The target is a Conserved Oligomeric Golgi complex subunit 6 C-terminal domain-containing protein from seed plants, possibly just one domain of it: MHISTLVDREVESILERCGMLNKVSYIRNHLKKHSQSEIVLKEEFDLSKPLAEVEEMSLSSVSESLKFFFGLVAGSEGALPEFQQLQVPQLRTEVCSRVSRVLAESYELVYNAVLDPENGYLEPKTVLRHSPDQIRTILGI

The starting binder is a 115-residue nanobody: EVQLVESGGGLVQTGDSLRLSCAASGSLNPLSDVAWFRQAPGKQRELVARVLFFNRLDYADFAKVRFTISRDTAKQTVYLQMSSLRPEDTAVYYCAVDVYTKTYWGQGTQVTVSS

This is the structural model for those sequences.
């Protein structure tokens, strides 16, 4: 099994379990609203309304997903079951470190999107319990 | 600052296979969008293939059967495996990576397919 495949699969699984996978996707697409991307053109996105008005990105939906995410991150022993079965400690440490970095980056995207007043979130600090730096510390990165 | 270095181009014959590599400077993860483009003499640059968010693959029609794009975040490398090459595949091939809102480009690597 390739390490990069295991990392990709584990990050996707974790983000999907907590409901963040689609949210990260919406945020990334929304950021391309003012994008200079030549890989994904802005015509490929619906940019007609503020992010908070997208049902999946409502403050209540984001709050629910972040509660699950914080629980997974802080509840460490149950959060990463697939690679806990790896018998080579160096591989287990490497996979966990890479997964943690992508999880922290994913959280920072959500954090910054919710704090951005142009996105329409009225009380963003009610759902943002941790800064991105605090999440990195919890993850050991 | 993102730096991309392509390699693997060259002169090959019709029917040959070739693998292009693009070394990235730590900018690849499962959230990255990456692509290969090409530009033949006298033509506009065109998308060959892209790997989007969590390995969502998209290929130009001419590439769907003969080319495979892949991404290895551990090696920080993007690949384009090209098979059954034809003279019309002759072009400069460019690696591209999106970092946040901007696309960064490599210098290009020449692929020339002779009859």
């Amino acid at each position: 099994m390739h390490i990069s495949t295991l990392v990709d699969r584990e990050v996707e699984s974790i983000l999907e379990r907590c409901g963040m996978l689609n949210k990260v996707s919406y945020i990334r697409n929304h950021l391309k609203k003012h994008s200079q991307s030549e890989i994904v053109l802005k015509e490929e996105f619906d940019l007609s309304k503020p992010l908070a008005e997208v049902e999946e990105m409502s403050l209540s939906s984001v709050s629910e997903s972040l509660k699950f995410f914080f629980g997974l991150v802080a509840g460490s022993e149950g959060a990463l079951p697939e690679f806990q079965q790896l018998q080579v400690p160096q591989l287990r440490t490497e996979v966990c470190s890479r997964v943690s970095r992508v999880l922290a980056e994913s959280y920072e995207l959500v954090y910054n999107a919710v704090l951005d007043p142009e996105n329409g979130y009225l009380e963003p600090k009610t759902v943002l319990r941790h800064s991105p730096d605090q999440i990195r510390t919890i993850l050991g990165i | 600052e993102v730096q991309l270095v392509e390699s693997g181009g060259g002169l090959v014959q019709t029917g040959d296979s070739l693998r292009l590599s693009c070394a990235a400077s730590g900018s690849l993860n499962p959230l990255s969008d990456v692509a290969w483009f090409r530009q033949a003499p006298g033509k506009q640059r065109e998308l060959v293939a892209r790997v989007l968010f969590f390995n969502r693959l998209d290929y130009a029609d001419f590439a769907k059967v003969r080319f495979t794009i892949s991404r290895d975040t551990a090696k920080q490398t993007v690949y384009l495996q090209m098979s059954s090459l034809r003279p019309e595949d002759t072009a400069v091939y460019y690696c591209a990576v999106d970092v946040y809102t901007k696309t960064y480009w490599g210098q290009g690597t020449q692929v020339t397919v002779s009859s």

The site spans helical stretches of the target, from Ser4 to Ser35 and from Arg98 to Leu109, and a loop carrying Glu38 and Ile39. All three nanobody CDR loops and some framework residues meet it. Numbering is sequential along each chain, with no antibody scheme. The structures are computed rather than measured, as is every verdict on whether a change helps, harms or preserves binding. Each design is made from the best so far, the incumbent, and compared with it.

## Design 1: V97L

What does V97L, a slightly longer side chain in CDR3, do?

It ranks better and becomes the incumbent. Valine and leucine both only graze target Ile39, so direct contact does not explain the gain. The effect may be indirect: binder Phe37 now meets target Glu38 and binder Tyr100 meets target Leu109, although hydrogen bonds to target Asp8 and the Glu38 backbone are lost.

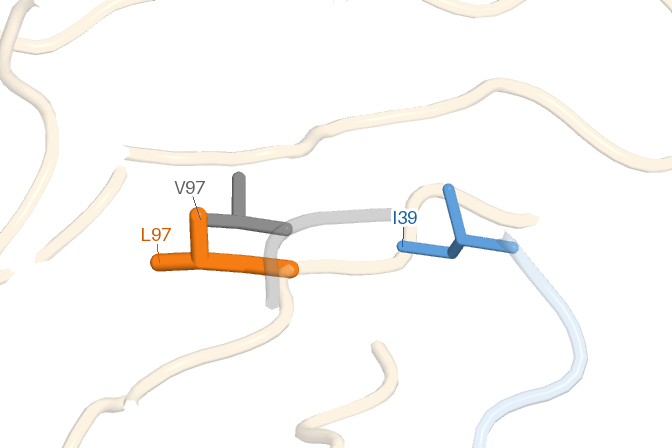
V97L beside target Ile39, with the old side chain gray, the new one orange and the target blue. Here and below, any dashes link polar atoms that lie close in one sampled model; the text goes by what most predictions agree on, which may be fewer bonds.

## Design 2: F53Y

How does F53Y, which adds a hydroxyl to a CDR2 ring, fare?

It is predicted to weaken binding and is dropped. Phenylalanine lies against target Leu21, Val24, Ser25 and Arg28, whereas tyrosine keeps only the last two. In this model, accommodating the polar hydroxyl seems to cost the ring its hydrophobic partners.

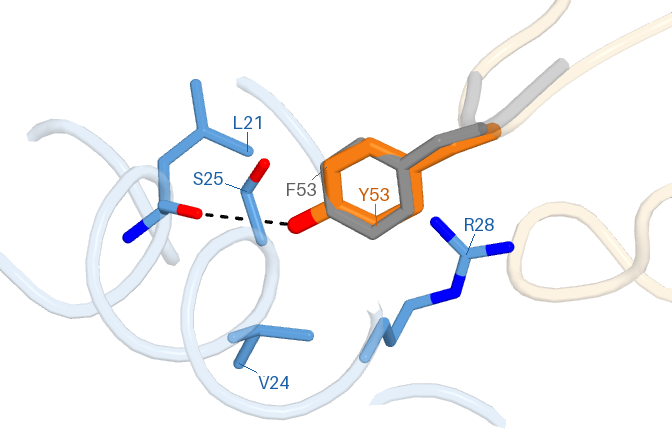
F53Y with target Leu21, Val24, Ser25 and Arg28.

## Design 3: A96V

What follows from A96V at the base of CDR3?

The design ranks far worse, so alanine stays. Either residue touches target Ile39, but with valine, binder Phe37 loses Ile39 and binder Arg50 loses its salt bridge to target Glu44. The branched side chain probably crowds the residues gathered around Ile39.

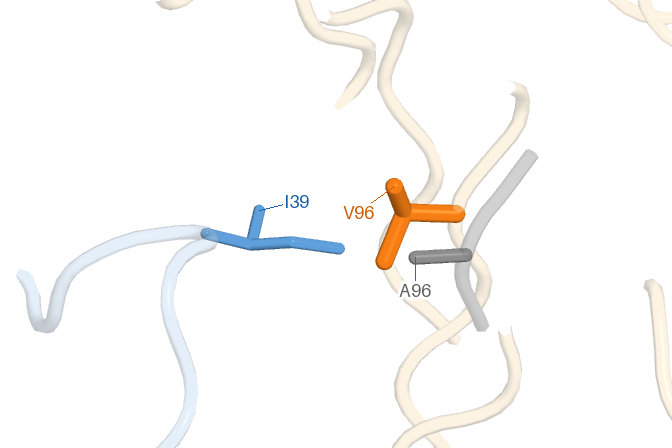
A96V with target Ile39.

## Design 4: S32N

What is the effect of S32N, a hydroxyl exchanged for an amide in CDR1?

Predicted affinity increases, and the change joins V97L in the incumbent. Serine only brushes target Arg28, and asparagine only brushes target Glu105. Any explanation may lie in the framework, where binder Arg71 gains a salt bridge to target Asp8 and the backbone of binder Thr73 bonds to target Ser4.

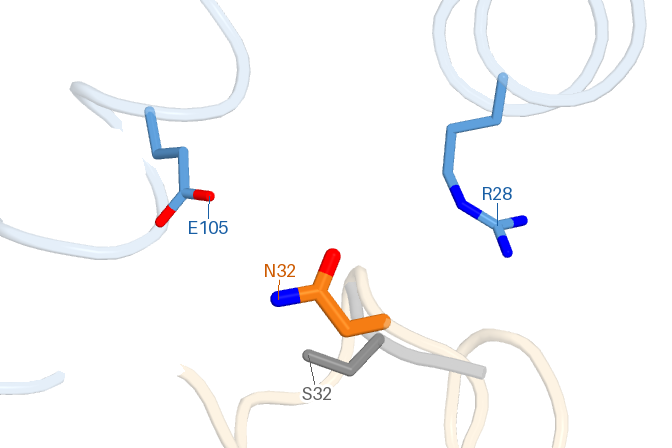
S32N with target Arg28 and Glu105.

## Design 5: T103R

What happens when T103R puts a long, positive side chain in CDR3?

It is predicted to be very damaging and is rejected. Threonine sits lightly beside target Ser35, Gln36 and Ser37. Arginine reaches target Ile39, while binder Ala35 and Phe37 both lose that residue. The new contact apparently displaces more useful ones.

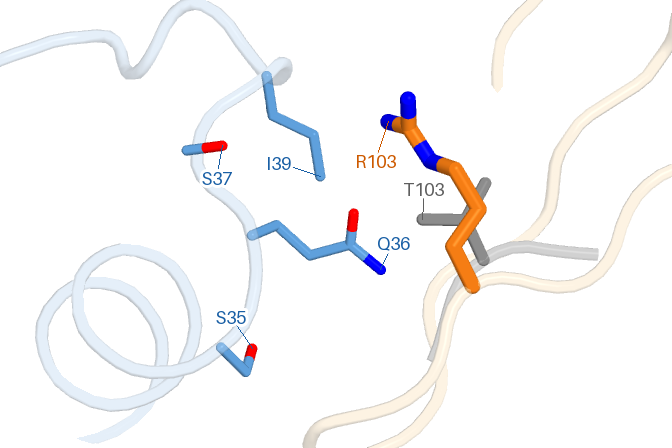
T103R with target Ser35, Gln36, Ser37 and Ile39.

## Design 6: F53Y

How does F53Y fare now that the binder carries Asn32?

It ranks far worse, and phenylalanine stays. The ring again gives up target Leu21 and Val24, keeping Ser25 and Arg28. This time binder Tyr100 also loses its hydrogen bond and packing with target Glu105, which may explain the larger penalty.

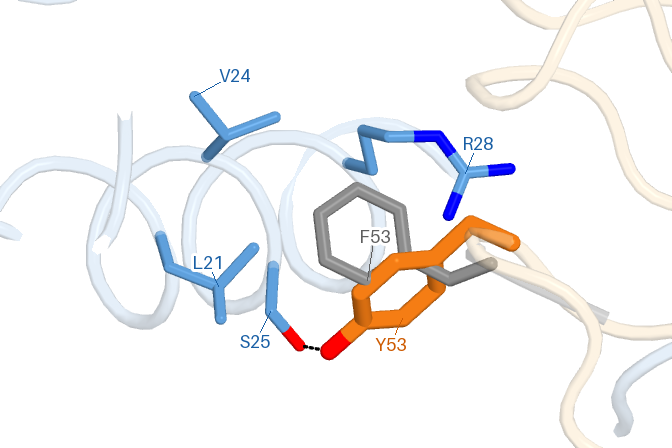
F53Y with target Leu21, Val24, Ser25 and Arg28.

## Design 7: F54I

What comes of F54I, a branched aliphatic group in place of a CDR2 ring?

Predicted affinity decreases sharply, so the incumbent stands. Phenylalanine covers target Val11, Glu12, Leu15 and Leu21, but isoleucine reaches only Glu12. Hydrophobic character alone seems insufficient without the reach to span this patch.

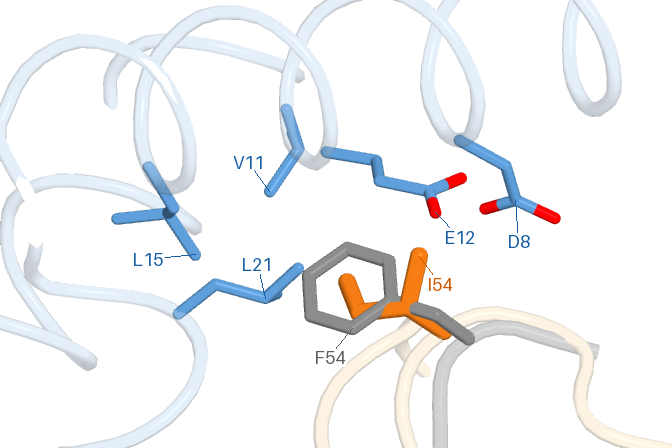
F54I with target Val11, Glu12, Leu15 and Leu21.

## Design 8: L31D

What does L31D, a negative charge in CDR1, do?

It ranks far worse and is discarded. Binder Leu31 rests against target Val102 and Glu105, with its backbone hydrogen-bonded to target Arg28. The variant cannot be placed reliably, so its contacts are unknown. Plausibly, a carboxylate is ill suited to a position between a valine and a glutamate.

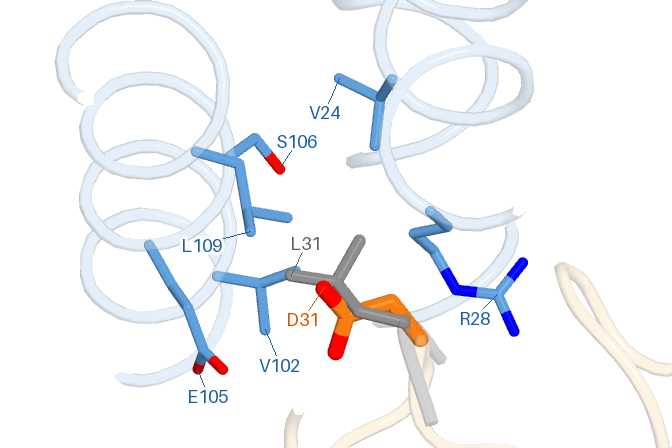
L31D overlaid on the incumbent's pose, with target Arg28, Val102 and Glu105.

## Design 9: L31Y

And what does L31Y, a large ring at the same position, do?

It is predicted to weaken binding greatly, and leucine remains. Again the modelled arrangement is too uncertain to show what replaces leucine's contacts with target Val102 and Glu105. Bulk, polarity or both could be responsible.

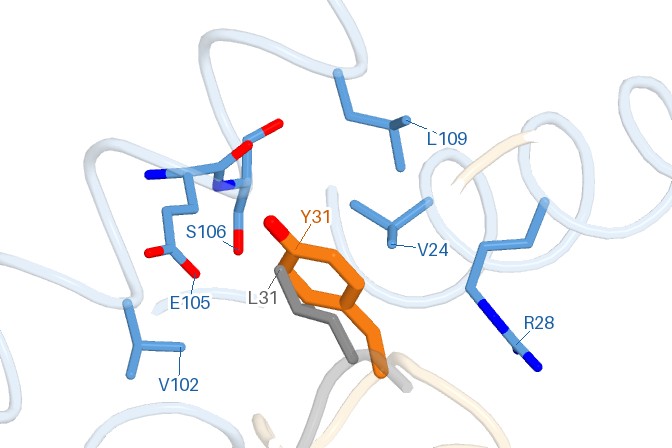
L31Y with target Arg28, Val102, Glu105 and Leu109.

## Design 10: D33F

How does D33F, trading a CDR1 charge for a ring, turn out?

It is predicted to be damaging and is not kept. Aspartate forms salt bridges with target Arg28 and Lys32. Phenylalanine instead leans on target Arg28, Ile39 and Val40. Although binder Asp98 picks up a bridge to Arg28, the added packing apparently cannot repay the lost charge pairing.

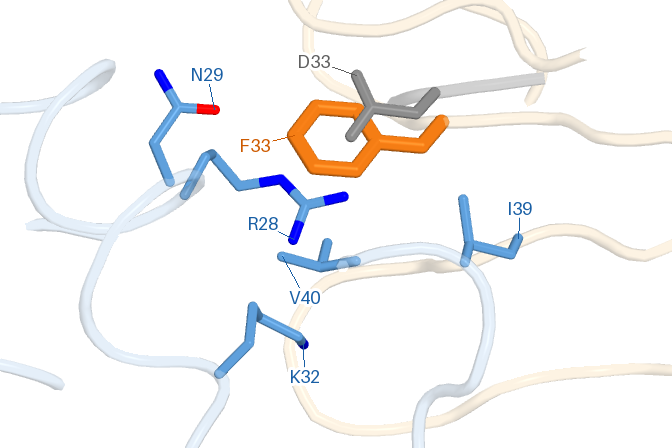
D33F with target Arg28, Lys32, Ile39 and Val40.

## Design 11: F54Y

What results when F54Y adds a hydroxyl to this CDR2 ring?

The design ranks far worse and is set aside. Tyrosine touches target Val11, Glu12, Leu15 and Leu21 just as phenylalanine does, so local contacts do not explain the result. The hydroxyl may shift the binder, since its Pro30 loses target Val102, and its Asp72 and Thr73 lose hydrogen bonds to target Ser4.

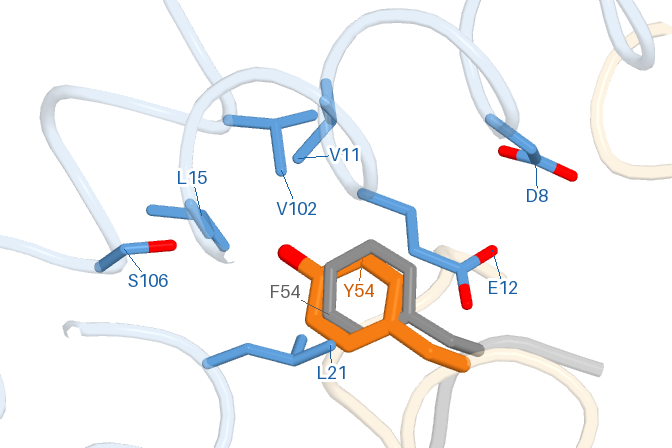
F54Y with target Val11, Glu12, Leu15, Leu21 and Val102.

## Design 12: F54R

What about F54R, which places a positive charge there?

Predicted affinity decreases steeply, and the incumbent is unchanged. Arginine forms a salt bridge with target Glu12 and keeps Leu21, but leaves Val11 and Leu15. Together with isoleucine and tyrosine, it suggests that this patch prefers a broad, wholly nonpolar ring.

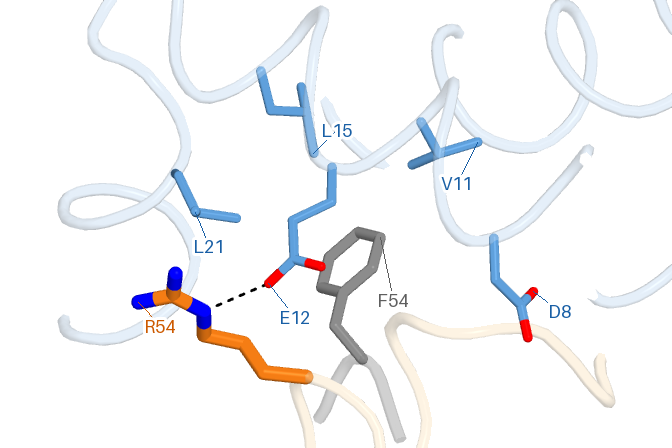
F54R with target Val11, Glu12, Leu15 and Leu21.

## Design 13: L31F

How does L31F, a larger nonpolar side chain in CDR1, compare?

It ranks far worse, so leucine is retained. The ring keeps leucine's contacts and adds target Leu15, Val24, Ser106 and Leu109. Elsewhere, contacts are reshuffled, and framework links to target Ser4 and Asp8 are among the losses. More contact need not mean a better fit, and all three replacements suggest a space suited to leucine's size and chemistry.

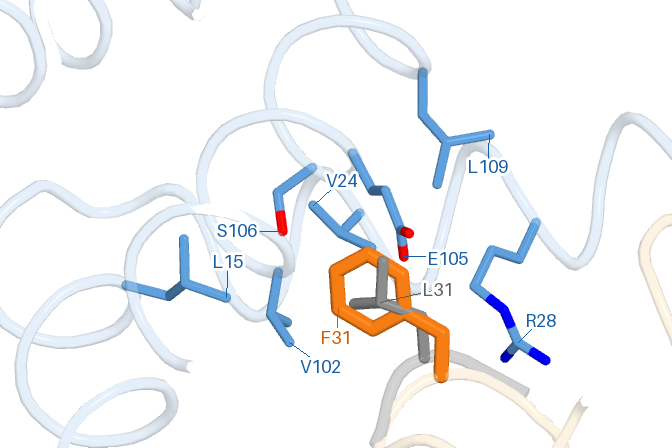
L31F with target Leu15, Val24, Val102, Glu105, Ser106 and Leu109.

## Design 14: N32K

What happens when N32K brings a positive charge into CDR1?

It is predicted to strengthen binding, and the incumbent now carries V97L+S32K relative to the start. Where asparagine hardly reached target Glu105, lysine forms a salt bridge with it. The longer reach and complementary charge probably account for the gain, and binder Tyr100 also settles against target Arg28.

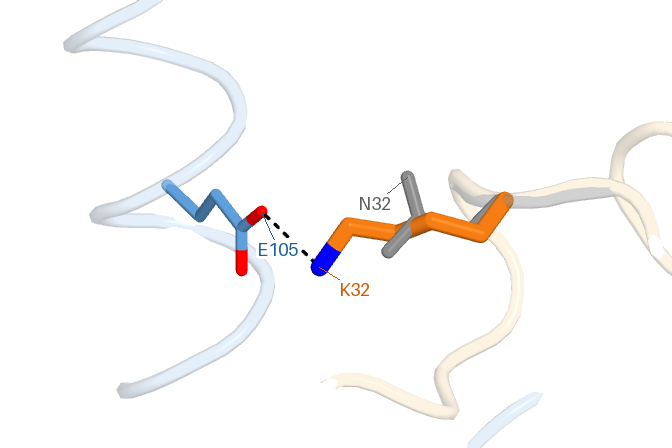
N32K with target Glu105.

## Design 15: T101H

What does T101H, an imidazole ring in CDR3, do?

It ranks worse, and threonine stays. Threonine sits against the target's Leu31, whereas histidine only skims that residue and target Ser35. The compact side chain probably fits this helix surface more closely.

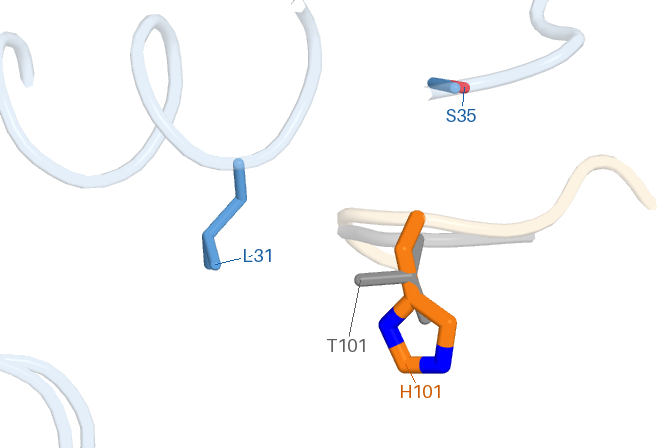
T101H with target Leu31 and Ser35.

## Design 16: F53Y

How does F53Y fare with Lys32 in the binder?

It is predicted to be tolerated, ranking about level with the incumbent, which stays. Tyrosine now keeps all of phenylalanine's partners, target Leu21, Val24, Ser25 and Arg28, and hydrogen-bonds to the Leu21 backbone. Across its three appearances, the change seems costly when packing on Leu21 and Val24 is lost and neutral when it survives.

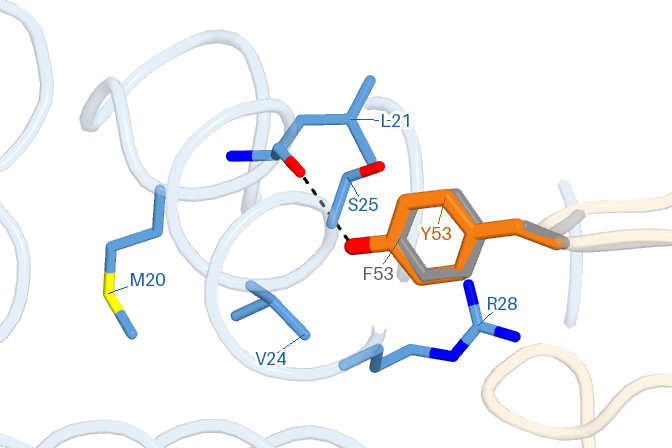
F53Y with target Leu21, Val24, Ser25 and Arg28.

## What the target wants

The best design, V97L+S32K, ranks far better than the start and has a confidently predicted interface: EVQLVESGGGLVQTGDSLRLSCAASGSLNPLKDVAWFRQAPGKQRELVARVLFFNRLDYADFAKVRFTISRDTAKQTVYLQMSSLRPEDTAVYYCALDVYTKTYWGQGTQVTVSS

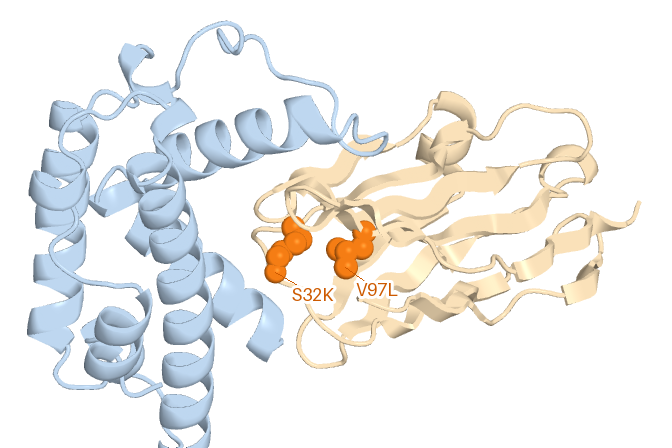
The final complex, with the target pale blue, the binder pale orange and the side chains changed by V97L+S32K as orange spheres.

The predictions favor closely fitted nonpolar side chains against the target's helices. In the binder, that means leucine at 31 beside target Val102, phenylalanine at 53 on target Leu21 and Val24, and phenylalanine at 54 across target Val11, Leu15 and Leu21. Around these, they favor complementary charges: binder Lys32 for target Glu105, and binder Asp33 for target Arg28 and Lys32.

In the target's loop, Ile39 is cradled by binder Ala35, Phe37, Arg50, Ala96 and Asp98. The models prefer small residues at binder positions 96, 101 and 103, and leucine at 97, whose benefit appears indirect. They argue against crowding Ile39, enlarging or charging binder position 31, and replacing the plain ring at 54, while a hydroxyl on the ring at 53 is at best neutral.